# Shaping a minibinder against a bacterial HEPN domain

The target is a bacterial HEPN domain protein, and its partner here is a 63-residue minibinder.

Target sequence: METKAAAEWFKQAAYDIKSAETLFLKKQYIHCVFFCHLALEKTLKGIYVKKKGELPARTHNLLYFVEKLELKPEKEMDDFLTDLNSMSIPTRYPDSLAKMAKVFTRKRTKEMLDKSKGALKWAESLI

Starting binder: MKKEFTFDELIDIYLELLEMVKNGASEEEVQAKVKEYMDKTDSDFQKNRLETFGYIMDMEINQ

Modelled complex:
Amino acid sequence: METKAAAEWFKQAAYDIKSAETLFLKKQYIHCVFFCHLALEKTLKGIYVKKKGELPARTHNLLYFVEKLELKPEKEMDDFLTDLNSMSIPTRYPDSLAKMAKVFTRKRTKEMLDKSKGALKWAESLI
Amino acid sequence: MKKEFTFDELIDIYLELLEMVKNGASEEEVQAKVKEYMDKTDSDFQKNRLETFGYIMDMEINQ
């Protein structure tokens, strides 16, 4: 039974989104987005464990879990998950830290944080 | 004596690690600090949190 393991994923995700909110208030905008991604990743992994009864793949790819769980997010949610997935995967950025800092303004980061909370509520409805 | 960090203490640790990286800390220095904090708690949950912080900092250093 993987129910206890799923609960640990969800507990970690809750800490991640709270960390994202706190880092936003401390003006650590890129790190806010990193924790938003981690929160959604761990939530999807928890759902995977609960529904499939096996360990989730070691991936940071949110869309992998959307596919494997046969989730049907509406277009706006699907677009957001795609955007978050593409922005926060660390392996993409050989010259990009300074560029990323300019992209992650307060306004844009707040939009990402708010949408991440919405995505978490959507994911919670699937439990 | 072992402890359970508060949420705010864990955030302060994250910010300490981030400041170390901004000041040029190596992966070895960051991992040593992470281990120092991990040794202060018996909580597997908090050890996992601290390991995640170290992983994020290693990615920042290697970028």
């Amino acid at each position: 039974m993987e129910t206890k393991a799923a609960a640990e994923w969800f507990k970690q995700a809750a800490y991640d989104i709270k960390s994202a909110e706190t880092l936003f208030l401390k003006k650590q905008y890129i790190h806010c987005v990193f924790f938003c991604h981690l929160a959604l990743e761990k939530t999807l992994k928890g759902i995977y464990v609960k529904k499939k009864g096996e360990l989730p793949a070691r991936t940071h790819n949110l869309l992998y879990f959307v596919e494997k769980l046969e989730l049907k997010p509406e277009k706006e949610m699907d677009d957001f998950l795609t955007d978050l997935n593409s922005m926060s995967i660390p392996t993409r950025y050989p010259d990009s830290l300074a560029k990323m800092a300019k992209v992650f303004t307060r306004k844009r980061t707040k939009e990402m944080l708010d949408k991440s909370k919405g995505a978490l509520k959507w994911a919670e409805s699937l439990i | 004596m072992k402890k359970e960090f508060t949420f705010d203490e864990l955030i302060d640790i994250y910010l300490e690690l981030l400041e170390m990286v901004k000041n040029g800390a190596s992966e070895e220095e960051v991992q040593a600090k992470v281990k120092e904090y991990m040794d202060k708690t018996d909580s597997d949950f908090q050890k996992n949190r601290l390991e995640t912080f170290g992983y994020i900092m290693d990615m920042e250093i290697n970028q």

The site is a largely helical surface, where target Tyr15, Leu23, His31 and Phe35 lie among polar and charged residues. The binder faces it with helices 1 and 3. Every structure and binding outcome discussed here is computed, with nothing measured. Each variant is built on, and compared with, the best design so far, called the template.

## Around target Tyr15 and His60

Does binding go up, go down or stay flat when binder Arg49 changes to Leu?

Prediction: Down, sharply. From helix 3, Arg49 hydrogen-bonds to target Gln12 and Ser19, rests against Tyr15 and forms a salt bridge with Asp16, despite the like charge of nearby Lys42. With leucine, no reliable binding arrangement emerges, probably because it cannot supply those polar links.

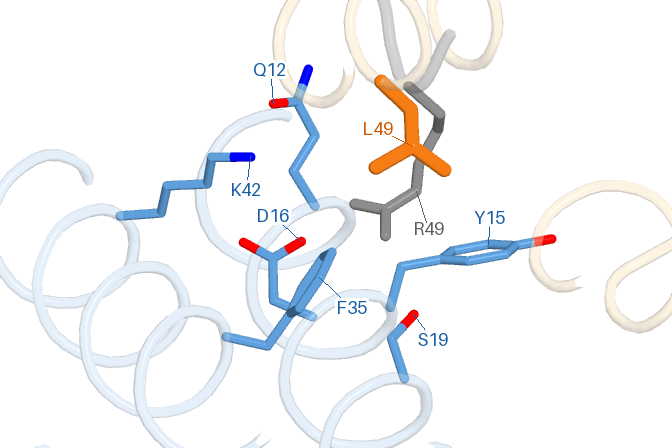
Arg49 to Leu near target Gln12, Tyr15, Asp16 and Ser19, with the old side chain gray, the new one orange and target residues blue. The close-ups each come from a single predicted structure, whose polar contacts are dashed; the text follows the consensus of the predictions, so the two can differ.

Does changing binder Phe7 to Leu improve the fit to the target?

Prediction: No, binding worsens greatly. The Phe7 ring, in helix 1, lies against target Tyr15, Lys18, Ser19 and Thr22, whereas the variant cannot be placed with confidence. Leucine is also hydrophobic, so the ring's size and flat shape probably matter.

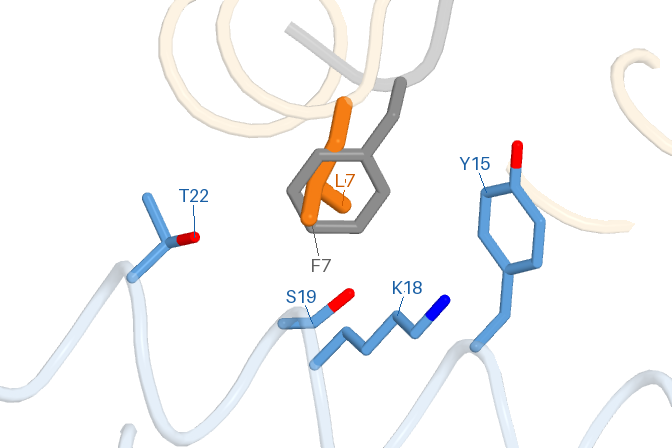
Phe7 to Leu beside target Tyr15, Lys18, Ser19 and Thr22.

Is binder Tyr55 to Lys an upgrade or a downgrade?

Prediction: A downgrade. Tyr55, in helix 3, hydrogen-bonds to His60 in a target loop, while lysine makes no lasting contact. The cost could come from that loss or from the added positive charge.

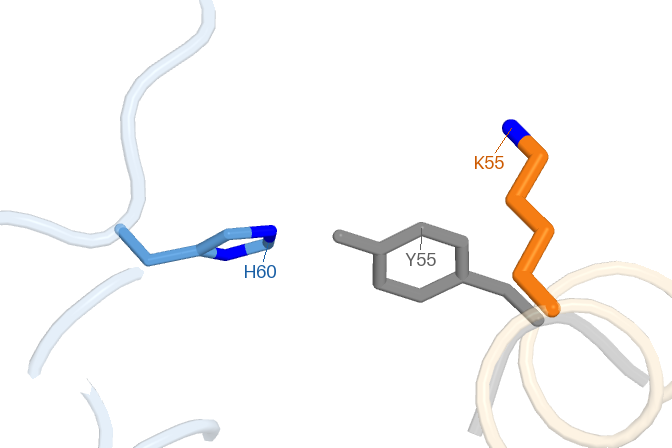
Tyr55 to Lys near target His60.

Where does binder Arg49 to Met stand relative to the template?

Prediction: Far behind. Methionine is long and flexible, but cannot replace arginine's bonds to target Gln12, Asp16 and Ser19, and the binder again finds no dependable position. Together with the leucine variant, this suggests a need for the charged, hydrogen-bonding tip.

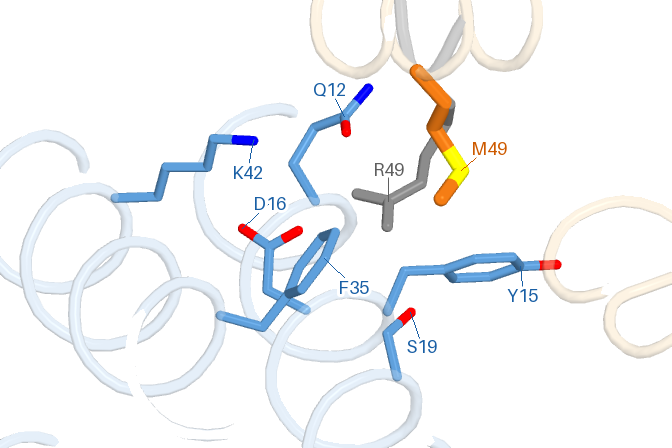
Arg49 to Met, laid onto the template's pose, near target Gln12, Tyr15, Asp16 and Ser19.

Does the binder Asp58 to Ala variant bind more strongly?

Prediction: No, it appears comparable. Neither side chain at this helix 3 position touches the target consistently, so there is probably little to gain or lose. The starting design remains the template.

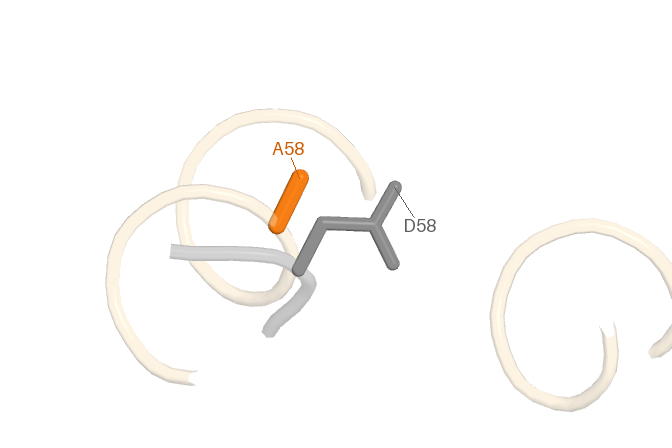
Asp58 to Ala, with no target residue close enough to be drawn.

## Around target His31 and Gln12

Would the binder lose grip if its Tyr14 changed to Asn?

Prediction: Yes, its grip would loosen greatly. Tyr14, in helix 1, packs against target Leu23, His31 and Phe35 and hydrogen-bonds to His31. Asparagine retains only the Phe35 contact. The binder shifts, parting its Leu18 from target His31 and its Asn48 from target Gln12. A small polar side chain apparently cannot fill the ring's place.

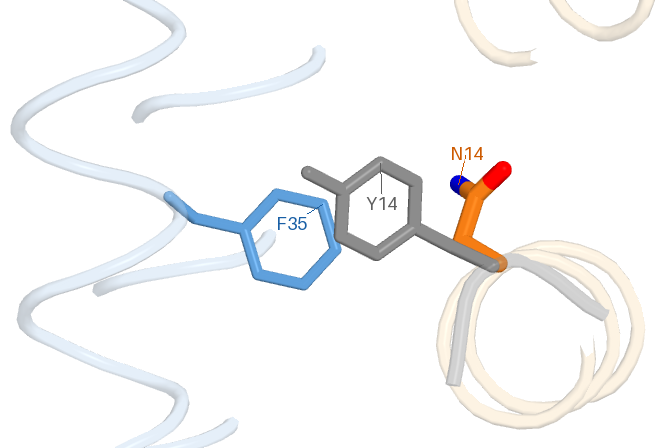
Tyr14 to Asn near target Phe35, with the old binder laid onto the new pose.

Is binding up, down or flat after binder Leu18 to Val together with Asn48 to Asp?

Prediction: Up. In helix 1, Val18 keeps leucine's contact with target His31 but leaves Gln28, while binder Leu15 gains contact with target Leu23 and Gln28. In helix 3, position 48 trades a hydrogen bond to target Gln12 for a salt bridge with Lys4. Either charge pairing or repacking could help, so neither substitution earns the credit alone. Both enter the template.

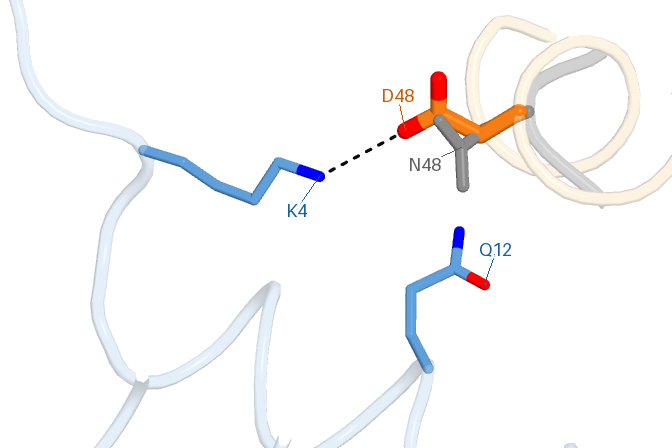
Asn48 to Asp near target Lys4 and Gln12.

Does combining binder Leu15 to Ala with Glu60 to Asp improve complementarity?

Prediction: No, binding worsens greatly. Leu15 packs against target Leu23 and Gln28, while Glu60, in helix 3, only grazes target His31 and Arg92. With both shortened, the modelled complex becomes unreliable. Losing leucine's packing is a plausible cause, but the substitutions are not tested separately.

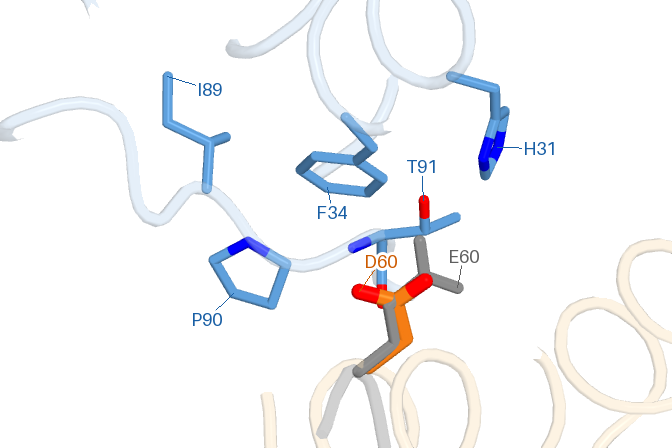
Glu60 to Asp, laid onto the template's pose, near target His31, Phe34 and Pro90.

## Helix 3, from target Lys11 to Lys42

For binding, is binder Phe45 to Tyr an upgrade or a downgrade?

Prediction: A large downgrade. Phe45 sits against target Lys11, Gln12 and Tyr15. Tyrosine keeps Gln12 and Tyr15 but loses Lys11, while binder Glu60 picks up target Leu97. The added hydroxyl may be hard to accommodate, though these modest changes do not explain so large a drop.

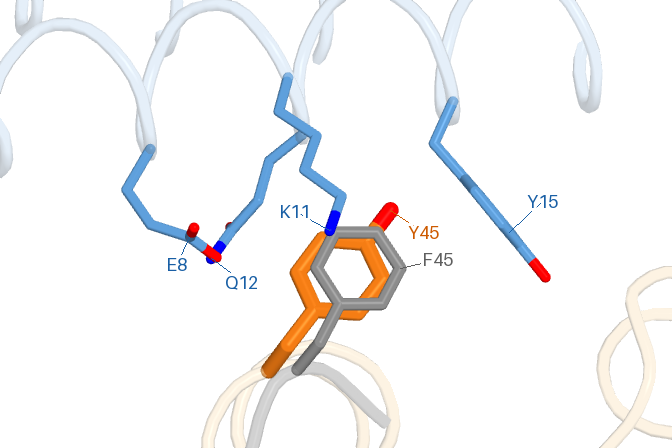
Phe45 to Tyr among target Glu8, Lys11, Gln12 and Tyr15.

How does binder Phe45 to Gly compare with the template?

Prediction: It falls far behind. With the ring gone, position 45 no longer holds on to target Lys11, Gln12 or Tyr15, and glycine may also loosen the helix. Since tyrosine fares badly too, this spot seems to prefer an unadorned nonpolar ring.

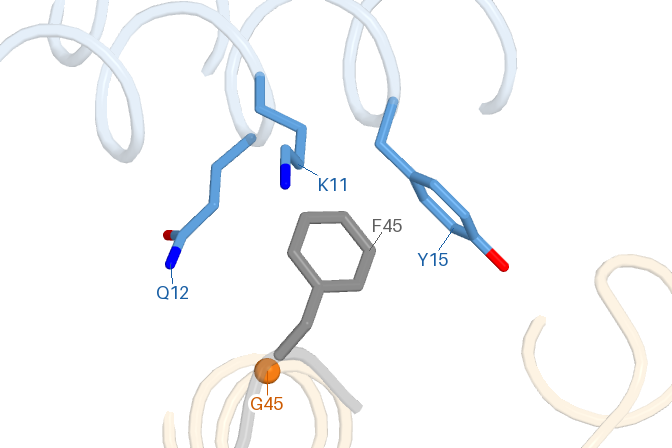
Phe45 to Gly beside target Lys11, Gln12 and Tyr15.

Does binder Thr52 to Asp strengthen binding?

Prediction: Yes, the variant appears to bind more strongly. Threonine touches target Leu38, whereas aspartate forms a salt bridge with Lys42. That attraction seems to outweigh the like charge of nearby target Asp16. Asp52 joins the template.

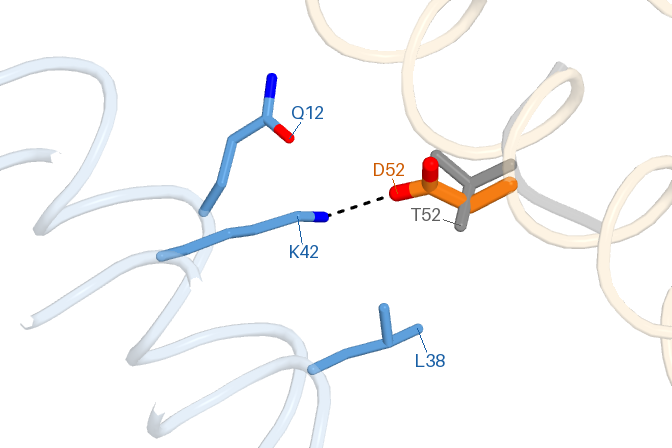
Thr52 to Asp near target Gln12, Leu38 and Lys42.

## Helix 1 and the patch around target Phe34

Would binder Leu10 to Met loosen the hold on the target?

Prediction: No, the hold stays about the same, so the template keeps leucine. Leu10, in helix 1, rests on target Tyr15, which methionine only brushes. Binder Leu15 also loses contact with target Lys26, and binder Arg49 its hydrogen bond to target Ser19. These particular contacts appear to have some slack.

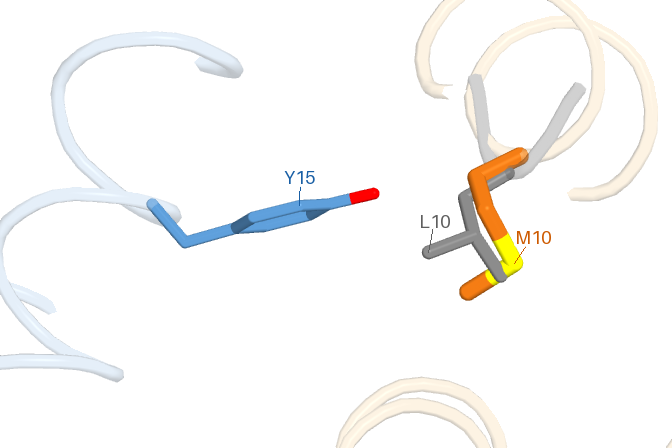
Leu10 to Met beside target Tyr15.

Which way does binding move after binder Tyr14 to Phe?

Prediction: It stays flat, and Tyr14 is retained. Phenylalanine preserves the packing against target Leu23, His31 and Phe35 but cannot hydrogen-bond to His31. Binder Glu60 now touches and bonds to that histidine, perhaps compensating, while binder Leu15 leaves target Leu23. Set beside the asparagine variant, this suggests that the ring matters more than its hydroxyl.

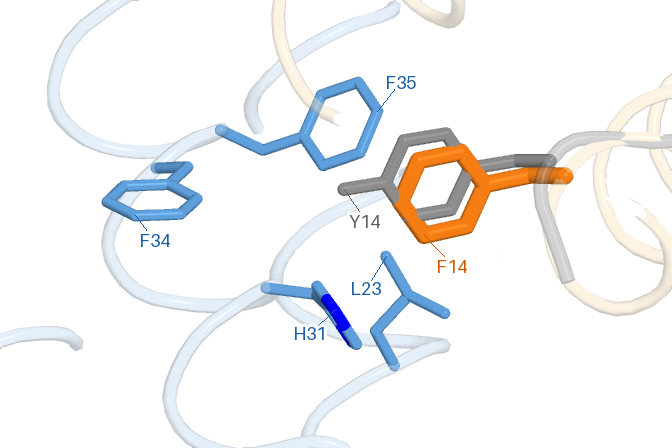
Tyr14 to Phe among target Leu23, His31, Phe34 and Phe35.

Do binder Tyr55 to Leu and Glu60 to Gln together improve the fit?

Prediction: No, binding is essentially unchanged, and neither is kept. Leu55 gives up tyrosine's hydrogen bond to target His60 and its packing on His60 and Ile89. Glu60 lies against target Phe34, whereas glutamine only skims His31, Phe34 and Leu97. Binder Leu15 also leaves target Lys26. Tyr55 thus looks replaceable in this setting, so lysine's earlier cost may reflect its charge, although opposing effects could cancel here.

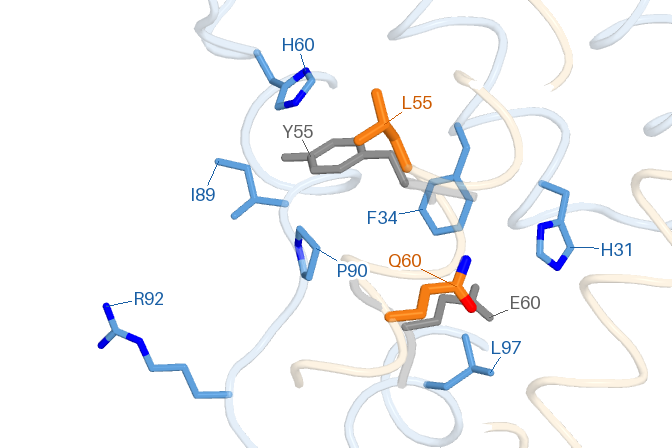
Tyr55 to Leu and Glu60 to Gln near target His31, Phe34, His60 and Ile89.

Is pairing binder Phe7 to Leu with Ile11 to Val an upgrade or a downgrade?

Prediction: A downgrade. Leu7 keeps target Tyr15, Lys18 and Thr22 and adds a backbone hydrogen bond to Tyr15, but loses Ser19. Val11 retains isoleucine's contacts with target Ser19, Thr22 and Lys26 and adds Leu23. Target Lys26 gains a salt bridge with binder Asp12 and loses touch with binder Leu15. The drop is milder than with Leu7 alone, but the template has changed too, so valine cannot be credited.

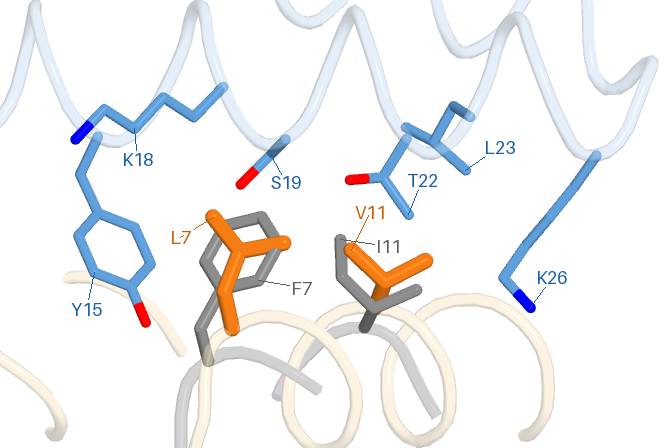
Phe7 to Leu and Ile11 to Val near target Tyr15, Ser19, Thr22, Leu23 and Lys26.

Where does binder Ile56 to Ser leave the design?

Prediction: Far behind the template. Ile56, in helix 3, packs against target Phe34 and Phe35, while serine reaches only Phe34. A small polar group probably covers these rings poorly, and binder Asp52 moving clear of target Asp16's like charge does not make up for it.

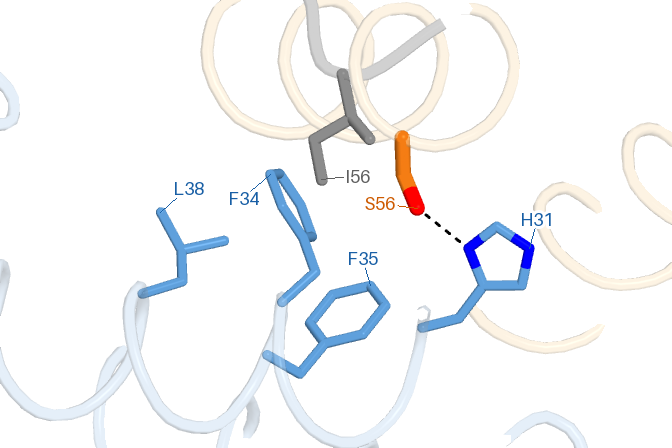
Ile56 to Ser among target His31, Phe34, Phe35 and Leu38.

Does the binder Glu60 to Leu variant bind more tightly?

Prediction: Yes, it appears to. Both side chains rest on target Phe34, but a hydrocarbon plausibly suits that ring better than a carboxylate. Elsewhere, binder Arg49 gains a hydrogen bond to target Gln12, and binder Leu15 loses contact with target Lys26. Leu60 is carried forward.

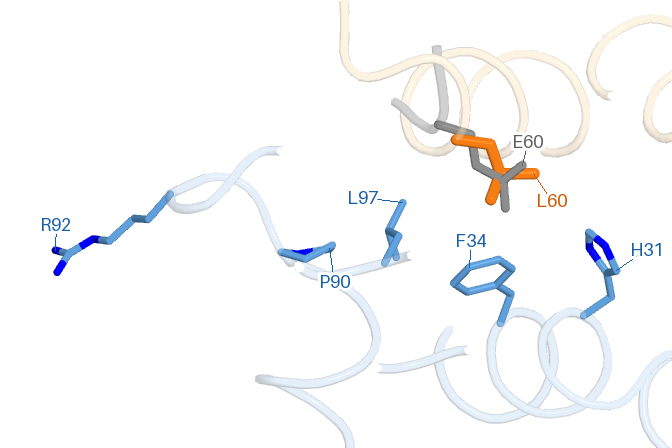
Glu60 to Leu near target His31, Phe34, Pro90 and Arg92.

## What this target wants

The best design overall carries Leu18 to Val, Asn48 to Asp, Thr52 to Asp and Glu60 to Leu. It is predicted to bind far better than the starting design, with a confidently modelled interface.

Final binder: MKKEFTFDELIDIYLELVEMVKNGASEEEVQAKVKEYMDKTDSDFQKDRLEDFGYIMDMLINQ

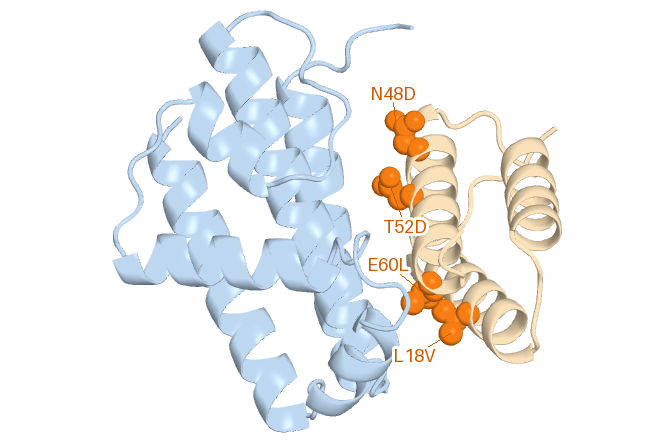
The final complex, with the target pale blue, the binder pale orange and side chains that differ from the start as orange spheres.

The predictions favor phenylalanine at binder positions 7 and 45, flanking target Tyr15, and tyrosine or phenylalanine at binder position 14, against target Leu23, His31 and Phe35. Around target Phe34 and Phe35, they favor substantial hydrophobic side chains, as in binder Ile56 and Leu60.

They also favor matched charges: binder Arg49 facing target Asp16, and binder Asp52 facing target Lys42. Binder Asp48, opposite target Lys4, is supported only in combination with Val18. Binder positions 10 and 58 appear more forgiving.

On the binder, the predictions argue against nonpolar replacements for Arg49, small polar residues at 14 or 56, leucine at 7, tyrosine or glycine at 45, lysine at 55, and shortening Leu15 and Glu60 together.